Engineer: The target is tagatose-bisphosphate aldolase from Bacillota, possibly just one domain: MFEFTDKLDILENDELILKITQKYSGDDEMIPFYYYDIIRKADSATVGKISIRIGNNFHSYYNGHIGYEVFKEYRGNGYAYMASLMVLDVARFHGMDFIYLTCDESNIASYKTIEKLGAELVEICDAPRKYFGWNEDMERQRIYKLDLN

The starting design is a 92-residue minibinder: MKEYRIKILHKVRKDENGKPYLSVGLLIRQIDPDSVSDLQLVLSIPLEDGKVSLENIEKAVEEYVSDDEELKQAIIEALEKKFSNKKFKLEE

The predicted pose of the binder on its target:
Amino acid sequence: MFEFTDKLDILENDELILKITQKYSGDDEMIPFYYYDIIRKADSATVGKISIRIGNNFHSYYNGHIGYEVFKEYRGNGYAYMASLMVLDVARFHGMDFIYLTCDESNIASYKTIEKLGAELVEICDAPRKYFGWNEDMERQRIYKLDLN
Amino acid sequence: MKEYRIKILHKVRKDENGKPYLSVGLLIRQIDPDSVSDLQLVLSIPLEDGKVSLENIEKAVEEYVSDDEELKQAIIEALEKKFSNKKFKLEE
Repeated sequence: MFEFTDKLDILENDELILKITQKYSGDDEMIPFYYYDIIRKADSATVGKISIRIGNNFHSYYNGHIGYEVFKEYRGNGYAYMASLMVLDVARFHGMDFIYLTCDESNIASYKTIEKLGAELVEICDAPRKYFGWNEDMERQRIYKLDLN
Repeated sequence: MKEYRIKILHKVRKDENGKPYLSVGLLIRQIDPDSVSDLQLVLSIPLEDGKVSLENIEKAVEEYVSDDEELKQAIIEALEKKFSNKKFKLEE
């Protein structure tokens, strides 16, 4: 049984606060996750959202363990990279040794961030129909792996 | 206007009081070359006589996506389109 901790409800560094907005305990398809607002400390602006998914199943390879959005007016400031680094500690807290990071093949902004985090490309592939996120118009996916140790 | 790819998963569940609700998983990716959108969240939408109302859809979406009006409206439209005129039963 997955156990959340309230110790992870607020994450903070010099520039950002990540504030919890949802905890989901998982189901047969979606593994558990923490879901945060990304808040810039200087002016308390919400600049985006980030989730970290804990555990592994068949879907994790294609879905990845981190998902985020940085709102358009705040892009280009490294917030996605910085927030991603902060949530790695959530994965480490729960005993994960690695995560997957995925994006559409053509998504340059995403894979530049993934590579900056130090993740290594595993493959570029079509996701199988059994993946819960599959759709007919889906691009090939870049699958990266990041060791947390 | 940005274009979103929204995958919707759903299950009928009971809350702690035995009342049915629709558990809705959302997988959201923005379709453009500058996409930084890859969100996953779960909404709990009350069922009333086996149906979801637009009002309850709007409330559930507002709780988690209040900061992004464009995305909020895209999600509401997708959910209304998928669940409009549907009646849900608890699994036996």

Where does it sit?

Analyst: Its third strand lies against a target sheet bearing Tyr24, Phe33, Tyr35 and Arg53. The preceding binder loop meets target Tyr68 and Asn107, while its first two strands reach target Phe132 and Asp104. All structures and binding effects here are computed, not measured.

Engineer: What does Asp34Pro do in that binder loop?

Analyst: Asp34 only grazes target Arg75 and Ala109. The swap is computed to be favorable and enters the baseline. Proline rests against target Asn107, and its backbone hydrogen-bonds to Ser110. Its ring may steady the loop in a useful shape.

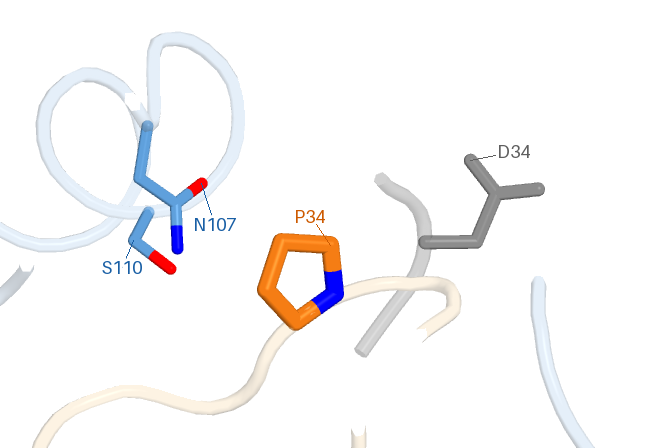
Asp34Pro beside target Asn107 and Ser110, with the old side chain gray, the new one orange and target residues blue. Here and below, any dashes link polar atoms that lie close in one sampled model; the discussion ignores those that don't recur across predictions.

Engineer: And Ile45Val, in the third strand?

Analyst: Ile45 has no lasting target contact. The prediction is essentially unchanged, so the baseline stays. Valine makes none either, which probably explains the indifference.

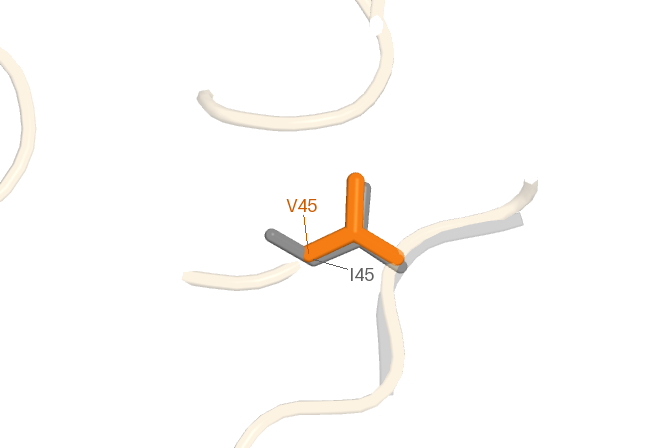
Ile45Val, with no target residue near enough to draw.

Engineer: How about Ser37Leu, in the loop?

Analyst: Ser37 hydrogen-bonds to target Asn63, Ile66 and Thr102, mostly through their backbones. This variant underperforms in silico. Leucine leans on target Tyr68 but loses those bonds, suggesting that the spot suits a small polar group.

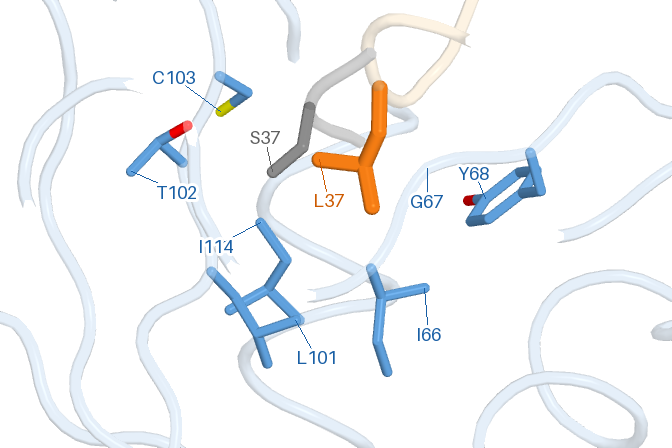
Ser37Leu near target Ile66, Tyr68 and Thr102.

Engineer: What if Glu3Lys reverses a charge?

Analyst: Glu3, near the binder's amino terminus, forms a salt bridge with target Lys72. The swap is predicted to weaken binding. Two lysines now face each other, likely turning attraction into repulsion.

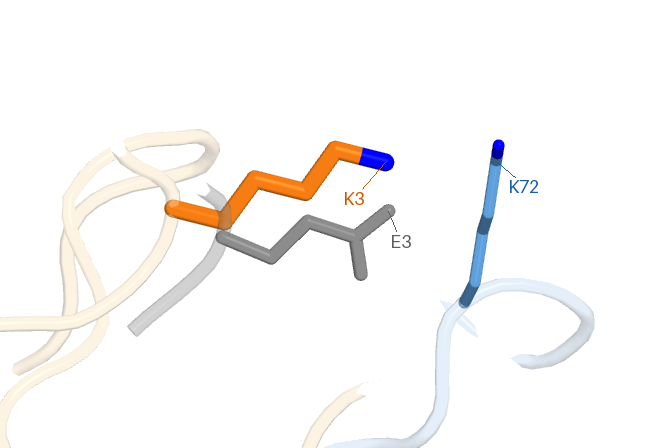
Glu3Lys beside target Lys72.

Engineer: Take Leu27His, Gln40Trp and Val42Lys together.

Analyst: Leu27, in the second strand, touches target Phe132. In the third, Gln40 lies against target Met30, Phe33 and Arg53 and hydrogen-bonds to Ser51, Arg53 and Asn63, while Val42 covers target Tyr24 and Phe33. The variant comes out far behind in the prediction, with no reliable placement on the target. Added bulk and polarity against aromatic surfaces may be responsible, but no swap can be singled out.

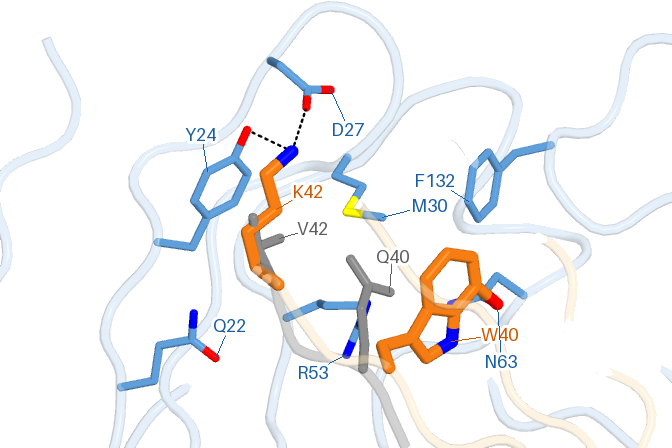
Gln40Trp and Val42Lys near target Tyr24, Met30 and Arg53.

Engineer: What about Leu39Val, in the third strand?

Analyst: Leu39 nestles among target Tyr35, Lys49, Ile50, Gly67 and Tyr68. The swap is computed to be unfavorable. Valine keeps the tyrosines and meets Glu69 but loses the rest, so it is probably too short.

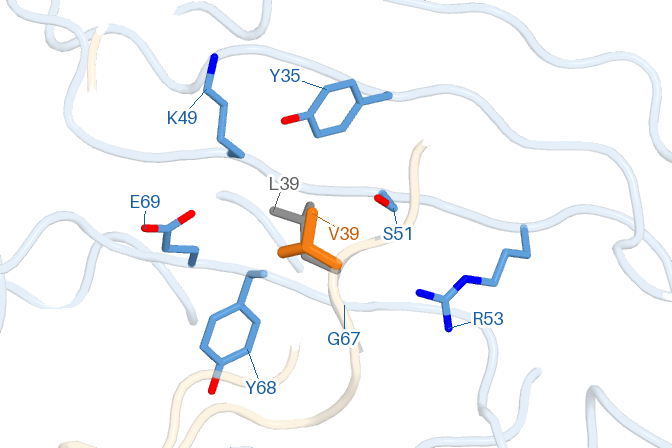
Leu39Val near target Tyr35, Lys49 and Tyr68.

Engineer: And Asp38Glu, next door in the loop?

Analyst: The backbone of Asp38 hydrogen-bonds to target Arg53. The variant comes out behind in the prediction. Glutamate keeps that bond and adds one to target Tyr131, but binder Ser37 and Gln40 lose bonds to target Thr102 and Ser51, respectively. The extra length may displace its neighbors.

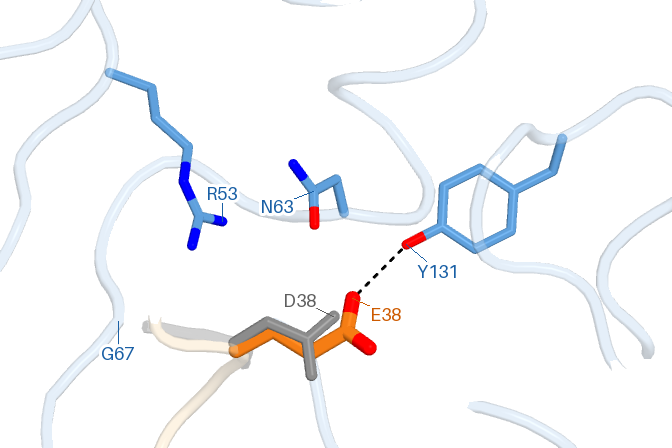
Asp38Glu near target Arg53 and Tyr131.

Engineer: How does Leu41Met fare?

Analyst: Leu41, in the third strand, sits against target Tyr35. The swap underperforms in silico. Methionine touches the same ring, so the local contacts offer no clear explanation.

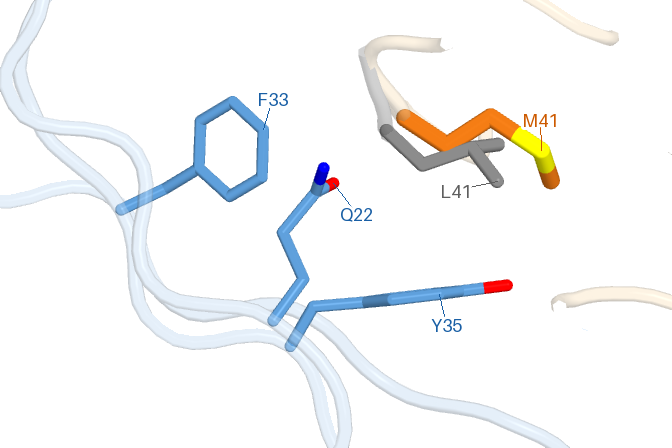
Leu41Met near target Gln22, Phe33 and Tyr35.

Engineer: Suppose we combine Asp38Thr, Gln40Thr and Asp67Asn.

Analyst: Asp38 and Gln40 both bond to target Arg53. Binder Asp67, in a later loop, pairs with target Lys49 but lies near the like-charged target Asp37. The combination is predicted to weaken binding. Asn67 sheds both the repulsion and the salt bridge, and Thr40 lacks the bonds to target Ser51 and Asn63. Either trade could contribute.

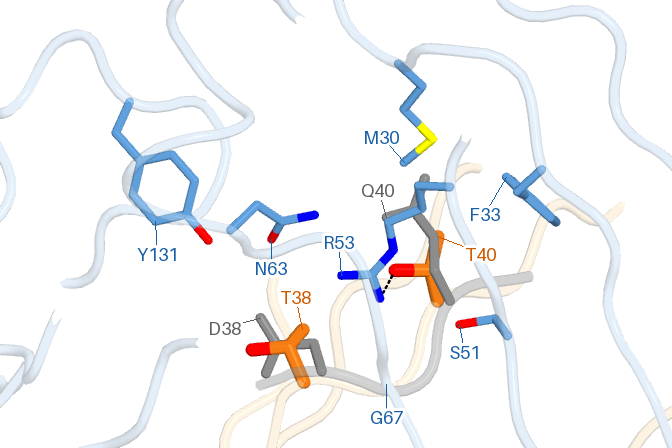
Gln40Thr and Asp38Thr near target Ser51, Arg53 and Asn63.

Engineer: What of Tyr4Gln, Val36Gln and Leu39Ile?

Analyst: Tyr4, in the first strand, hydrogen-bonds to target Glu69. Loop residue Val36 tucks against target Tyr68, Leu101 and Ile114, and Leu39 fills its pocket by target Tyr35. The set is computed to be unfavorable. Gln4 loses contact, Gln36 leaves the hydrophobic patch, and Ile39 reaches less of the pocket. Poorer packing seems likely, though the swaps cannot be separated.

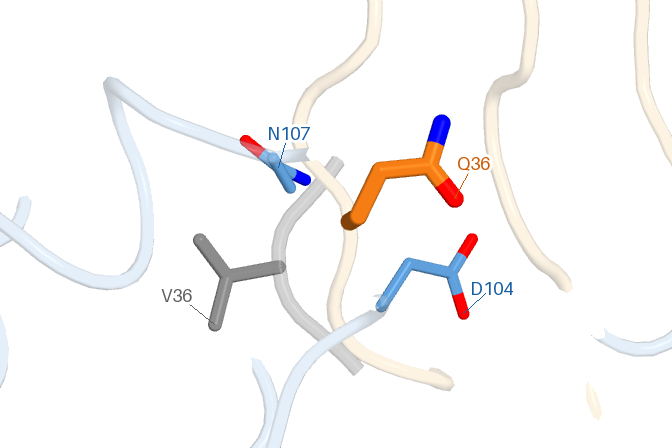
Val36Gln near target Asp104 and Asn107.

Engineer: And Leu41Lys?

Analyst: Here the leucine against target Tyr35 gives way to a charge. The variant underperforms badly in silico. Lysine touches target Tyr35 and Gln22, but binder Tyr64 loses its hold on target Thr21 and Gln22. Since methionine also falls short, leucine's shape may matter as well as its hydrophobicity.

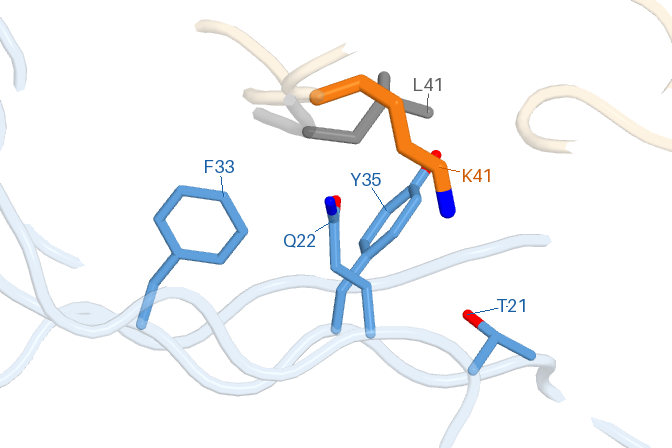
Leu41Lys near target Thr21, Gln22 and Tyr35.

Engineer: What happens with Lys2Arg, Gln30Ser and Gln40Pro?

Analyst: Lys2 has no stable contact. Gln30, in the second strand, bonds to the backbone of target Val70, and Gln40 bonds to target Ser51, Arg53 and Asn63. The trio is predicted to strengthen binding greatly, and all three swaps join the baseline. Arg2 meets target Phe71, Ser30 meets target Glu69, and Pro40 fits against target Phe33, Ser51 and Arg53. A rigid, snug fit may outweigh the lost hydrogen bonds, but the credit belongs to the set.

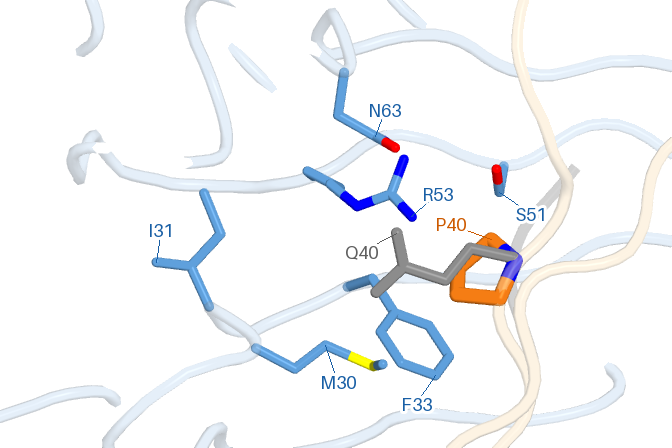
Gln40Pro near target Phe33, Ser51 and Arg53.

Engineer: From there, what about Leu41Glu, Tyr64Gly and Leu71Asn?

Analyst: Leu41 now touches target Gln22 and Tyr35. From the binder's helices, Tyr64 contacts target Thr21 and Gln22, and Leu71 contacts target Lys49. The variant is computed to be strongly unfavorable. Glu41 hydrogen-bonds to target Tyr35, but Gly64 and Asn71 lose contact. Stripping hydrophobic side chains probably costs packing, and glycine may loosen its helix.

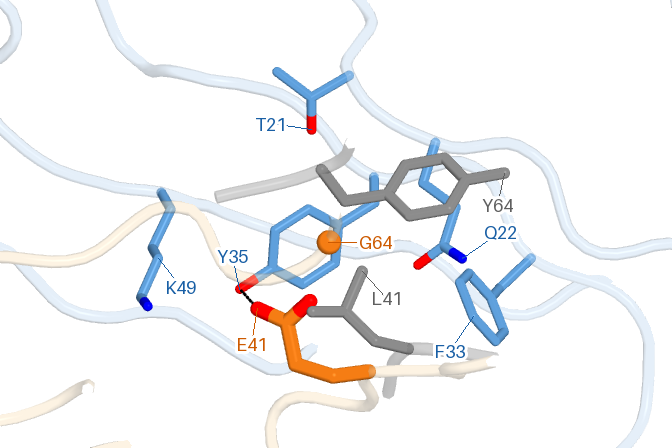
Leu41Glu and Tyr64Gly near target Thr21, Gln22 and Tyr35.

Engineer: Consider Lys11Arg, Gly25Ile and Pro40Glu.

Analyst: In the binder's strands, Lys11 pairs with target Asp28, Gly25 brushes target Met30, and Pro40 abuts target Phe33, Ser51 and Arg53. This variant falls far behind in the prediction. Arg11 keeps its salt bridge, Ile25 presses on target Met30, and Glu40 pairs with target Arg53. However, binder Val36 loses its backbone bond to target Tyr68, and binder Leu39 and Leu41 lose some packing, hinting at a poorer overall fit.

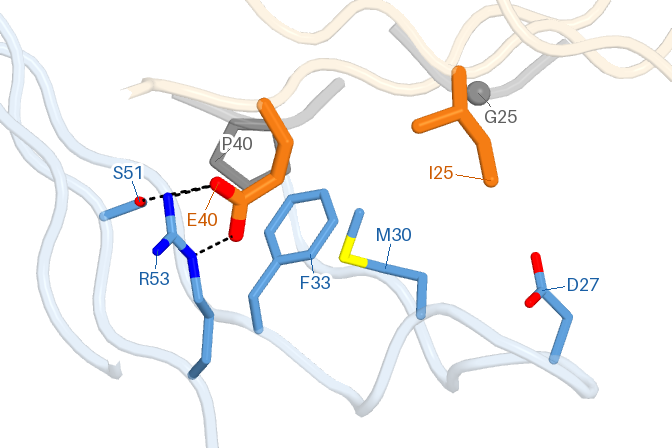
Pro40Glu and Gly25Ile near target Met30, Ser51 and Arg53.

Engineer: And Ser37Asp, Asp38Glu and Pro40Ser?

Analyst: In this baseline, Ser37 bonds to the backbone of target Asn63, Asp38 skims target Arg53, and Pro40 sits by target Phe33. The set is predicted to weaken binding sharply. Glu38 and Ser40 hydrogen-bond to target Arg53, but binder Asp37 hardly makes contact and binder Leu39 loses packing. The segment may sit less closely, although no single cause is isolated.

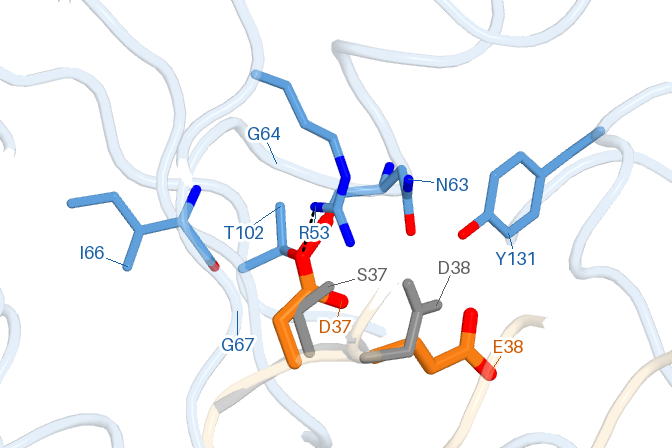
Ser37Asp and Asp38Glu near target Arg53, Asn63 and Thr102.

Engineer: How do Leu26Phe, Pro33Leu and Pro34His do?

Analyst: Leu26, in the second strand, grazes target Met30. In the loop, Pro33 holds target Arg75, while Pro34 lightly touches target Asn107 and Ser110. The variant underperforms by a wide margin in silico. Phe26 adds little, Leu33 bonds to target Asn107 through its backbone, and His34 takes over target Arg75. Farther off, binder Leu41 loses its target packing, so the rearranged loop may unsettle the strand.

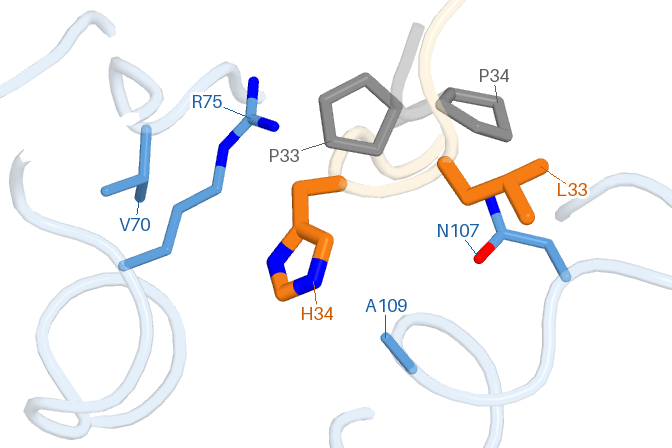
Pro34His and Pro33Leu near target Arg75 and Asn107.

Engineer: What about Arg2Ser, Pro34Asp and Pro40Asp?

Analyst: Arg2 touches target Phe71, Pro34 skims target Asn107, and Pro40 contacts target Phe33, Ser51 and Arg53. The result is computed to be highly unfavorable. Ser2 loses contact, Asp34 only brushes target Arg75, and Asp40 pairs with target Arg53. The binder shifts, and its Arg29 trades a salt bridge with target Asp104 for a place near the like-charged Arg53. The new ion pair apparently cannot compensate.

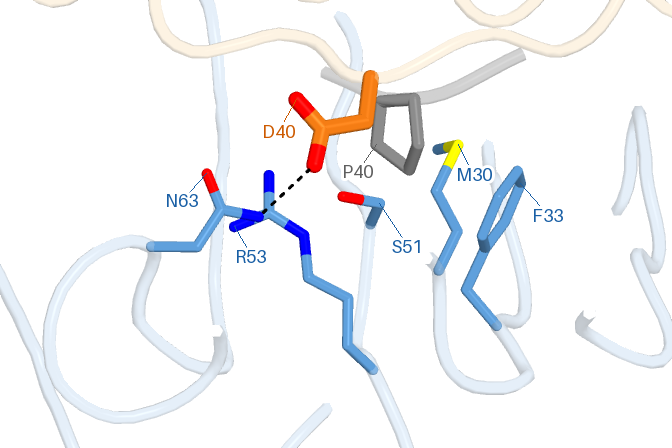
Pro40Asp near target Met30, Arg53 and Asn63.

Engineer: And Pro33Asp, Pro34Phe and Glu62Asp?

Analyst: Pro33 holds target Arg75, Pro34 lies lightly by target Asn107 and Ser110, and helical Glu62 has no lasting contact. The variant comes out level in the prediction, so the baseline stays. Asp33 forms a salt bridge with target Arg75 but nears target Glu69, while Phe34 covers target Arg75 and Ala109. Gains and costs may cancel; these loop prolines appear replaceable.

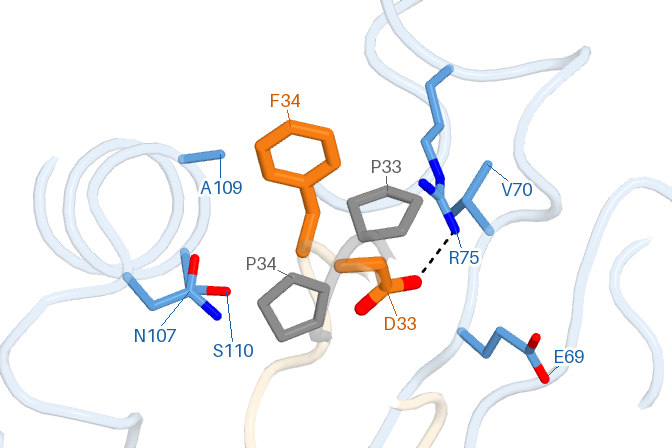
Pro34Phe and Pro33Asp near target Glu69, Arg75 and Ala109.

Engineer: Which design leads overall?

Analyst: The one carrying Lys2Arg, Gln30Ser, Asp34Pro and Gln40Pro, which comes out far ahead of the start in the prediction, with a confidently modelled interface: MREYRIKILHKVRKDENGKPYLSVGLLIRSIDPPSVSDLPLVLSIPLEDGKVSLENIEKAVEEYVSDDEELKQAIIEALEKKFSNKKFKLEE

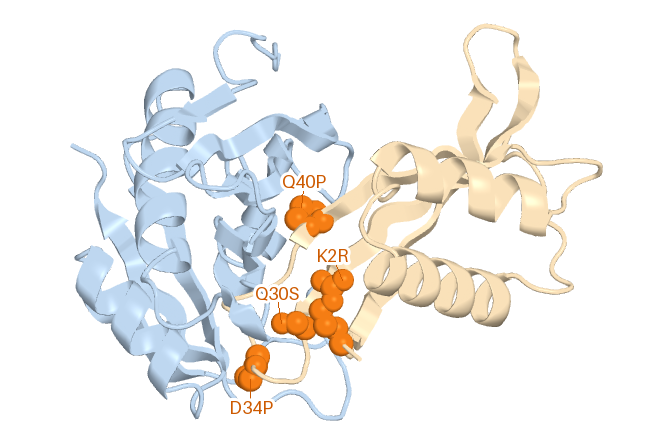
The final complex, with the target pale blue, the binder pale orange and the changed side chains as orange spheres.

Engineer: So what does this target want?

Analyst: The predictions favor a closely packed, hydrophobic third strand: leucine at binder 39 between target Tyr35 and Tyr68, and leucine at 41 against target Tyr35. Proline at 40 and valine at 42, both by target Phe33, also look suitable, though neither is tested alone.

In the binder's loop, they favor proline over aspartate at 34, a small hydrogen-bonding serine at 37, and aspartate over glutamate at 38. Around the edges, they favor an acid at binder 3 facing target Lys72. The leading design also keeps binder Val36 against target Tyr68 and Ile114, binder Tyr64 by target Gln22, and binder Arg29 paired with target Asp104.

They argue against shortening binder 39, charging 41, putting leucine at 37, or stripping hydrophobic contacts. An acid at binder 40 does pair with target Arg53, yet both variants carrying one are computed to be strongly unfavorable, so an added salt bridge is no guarantee of a better fit.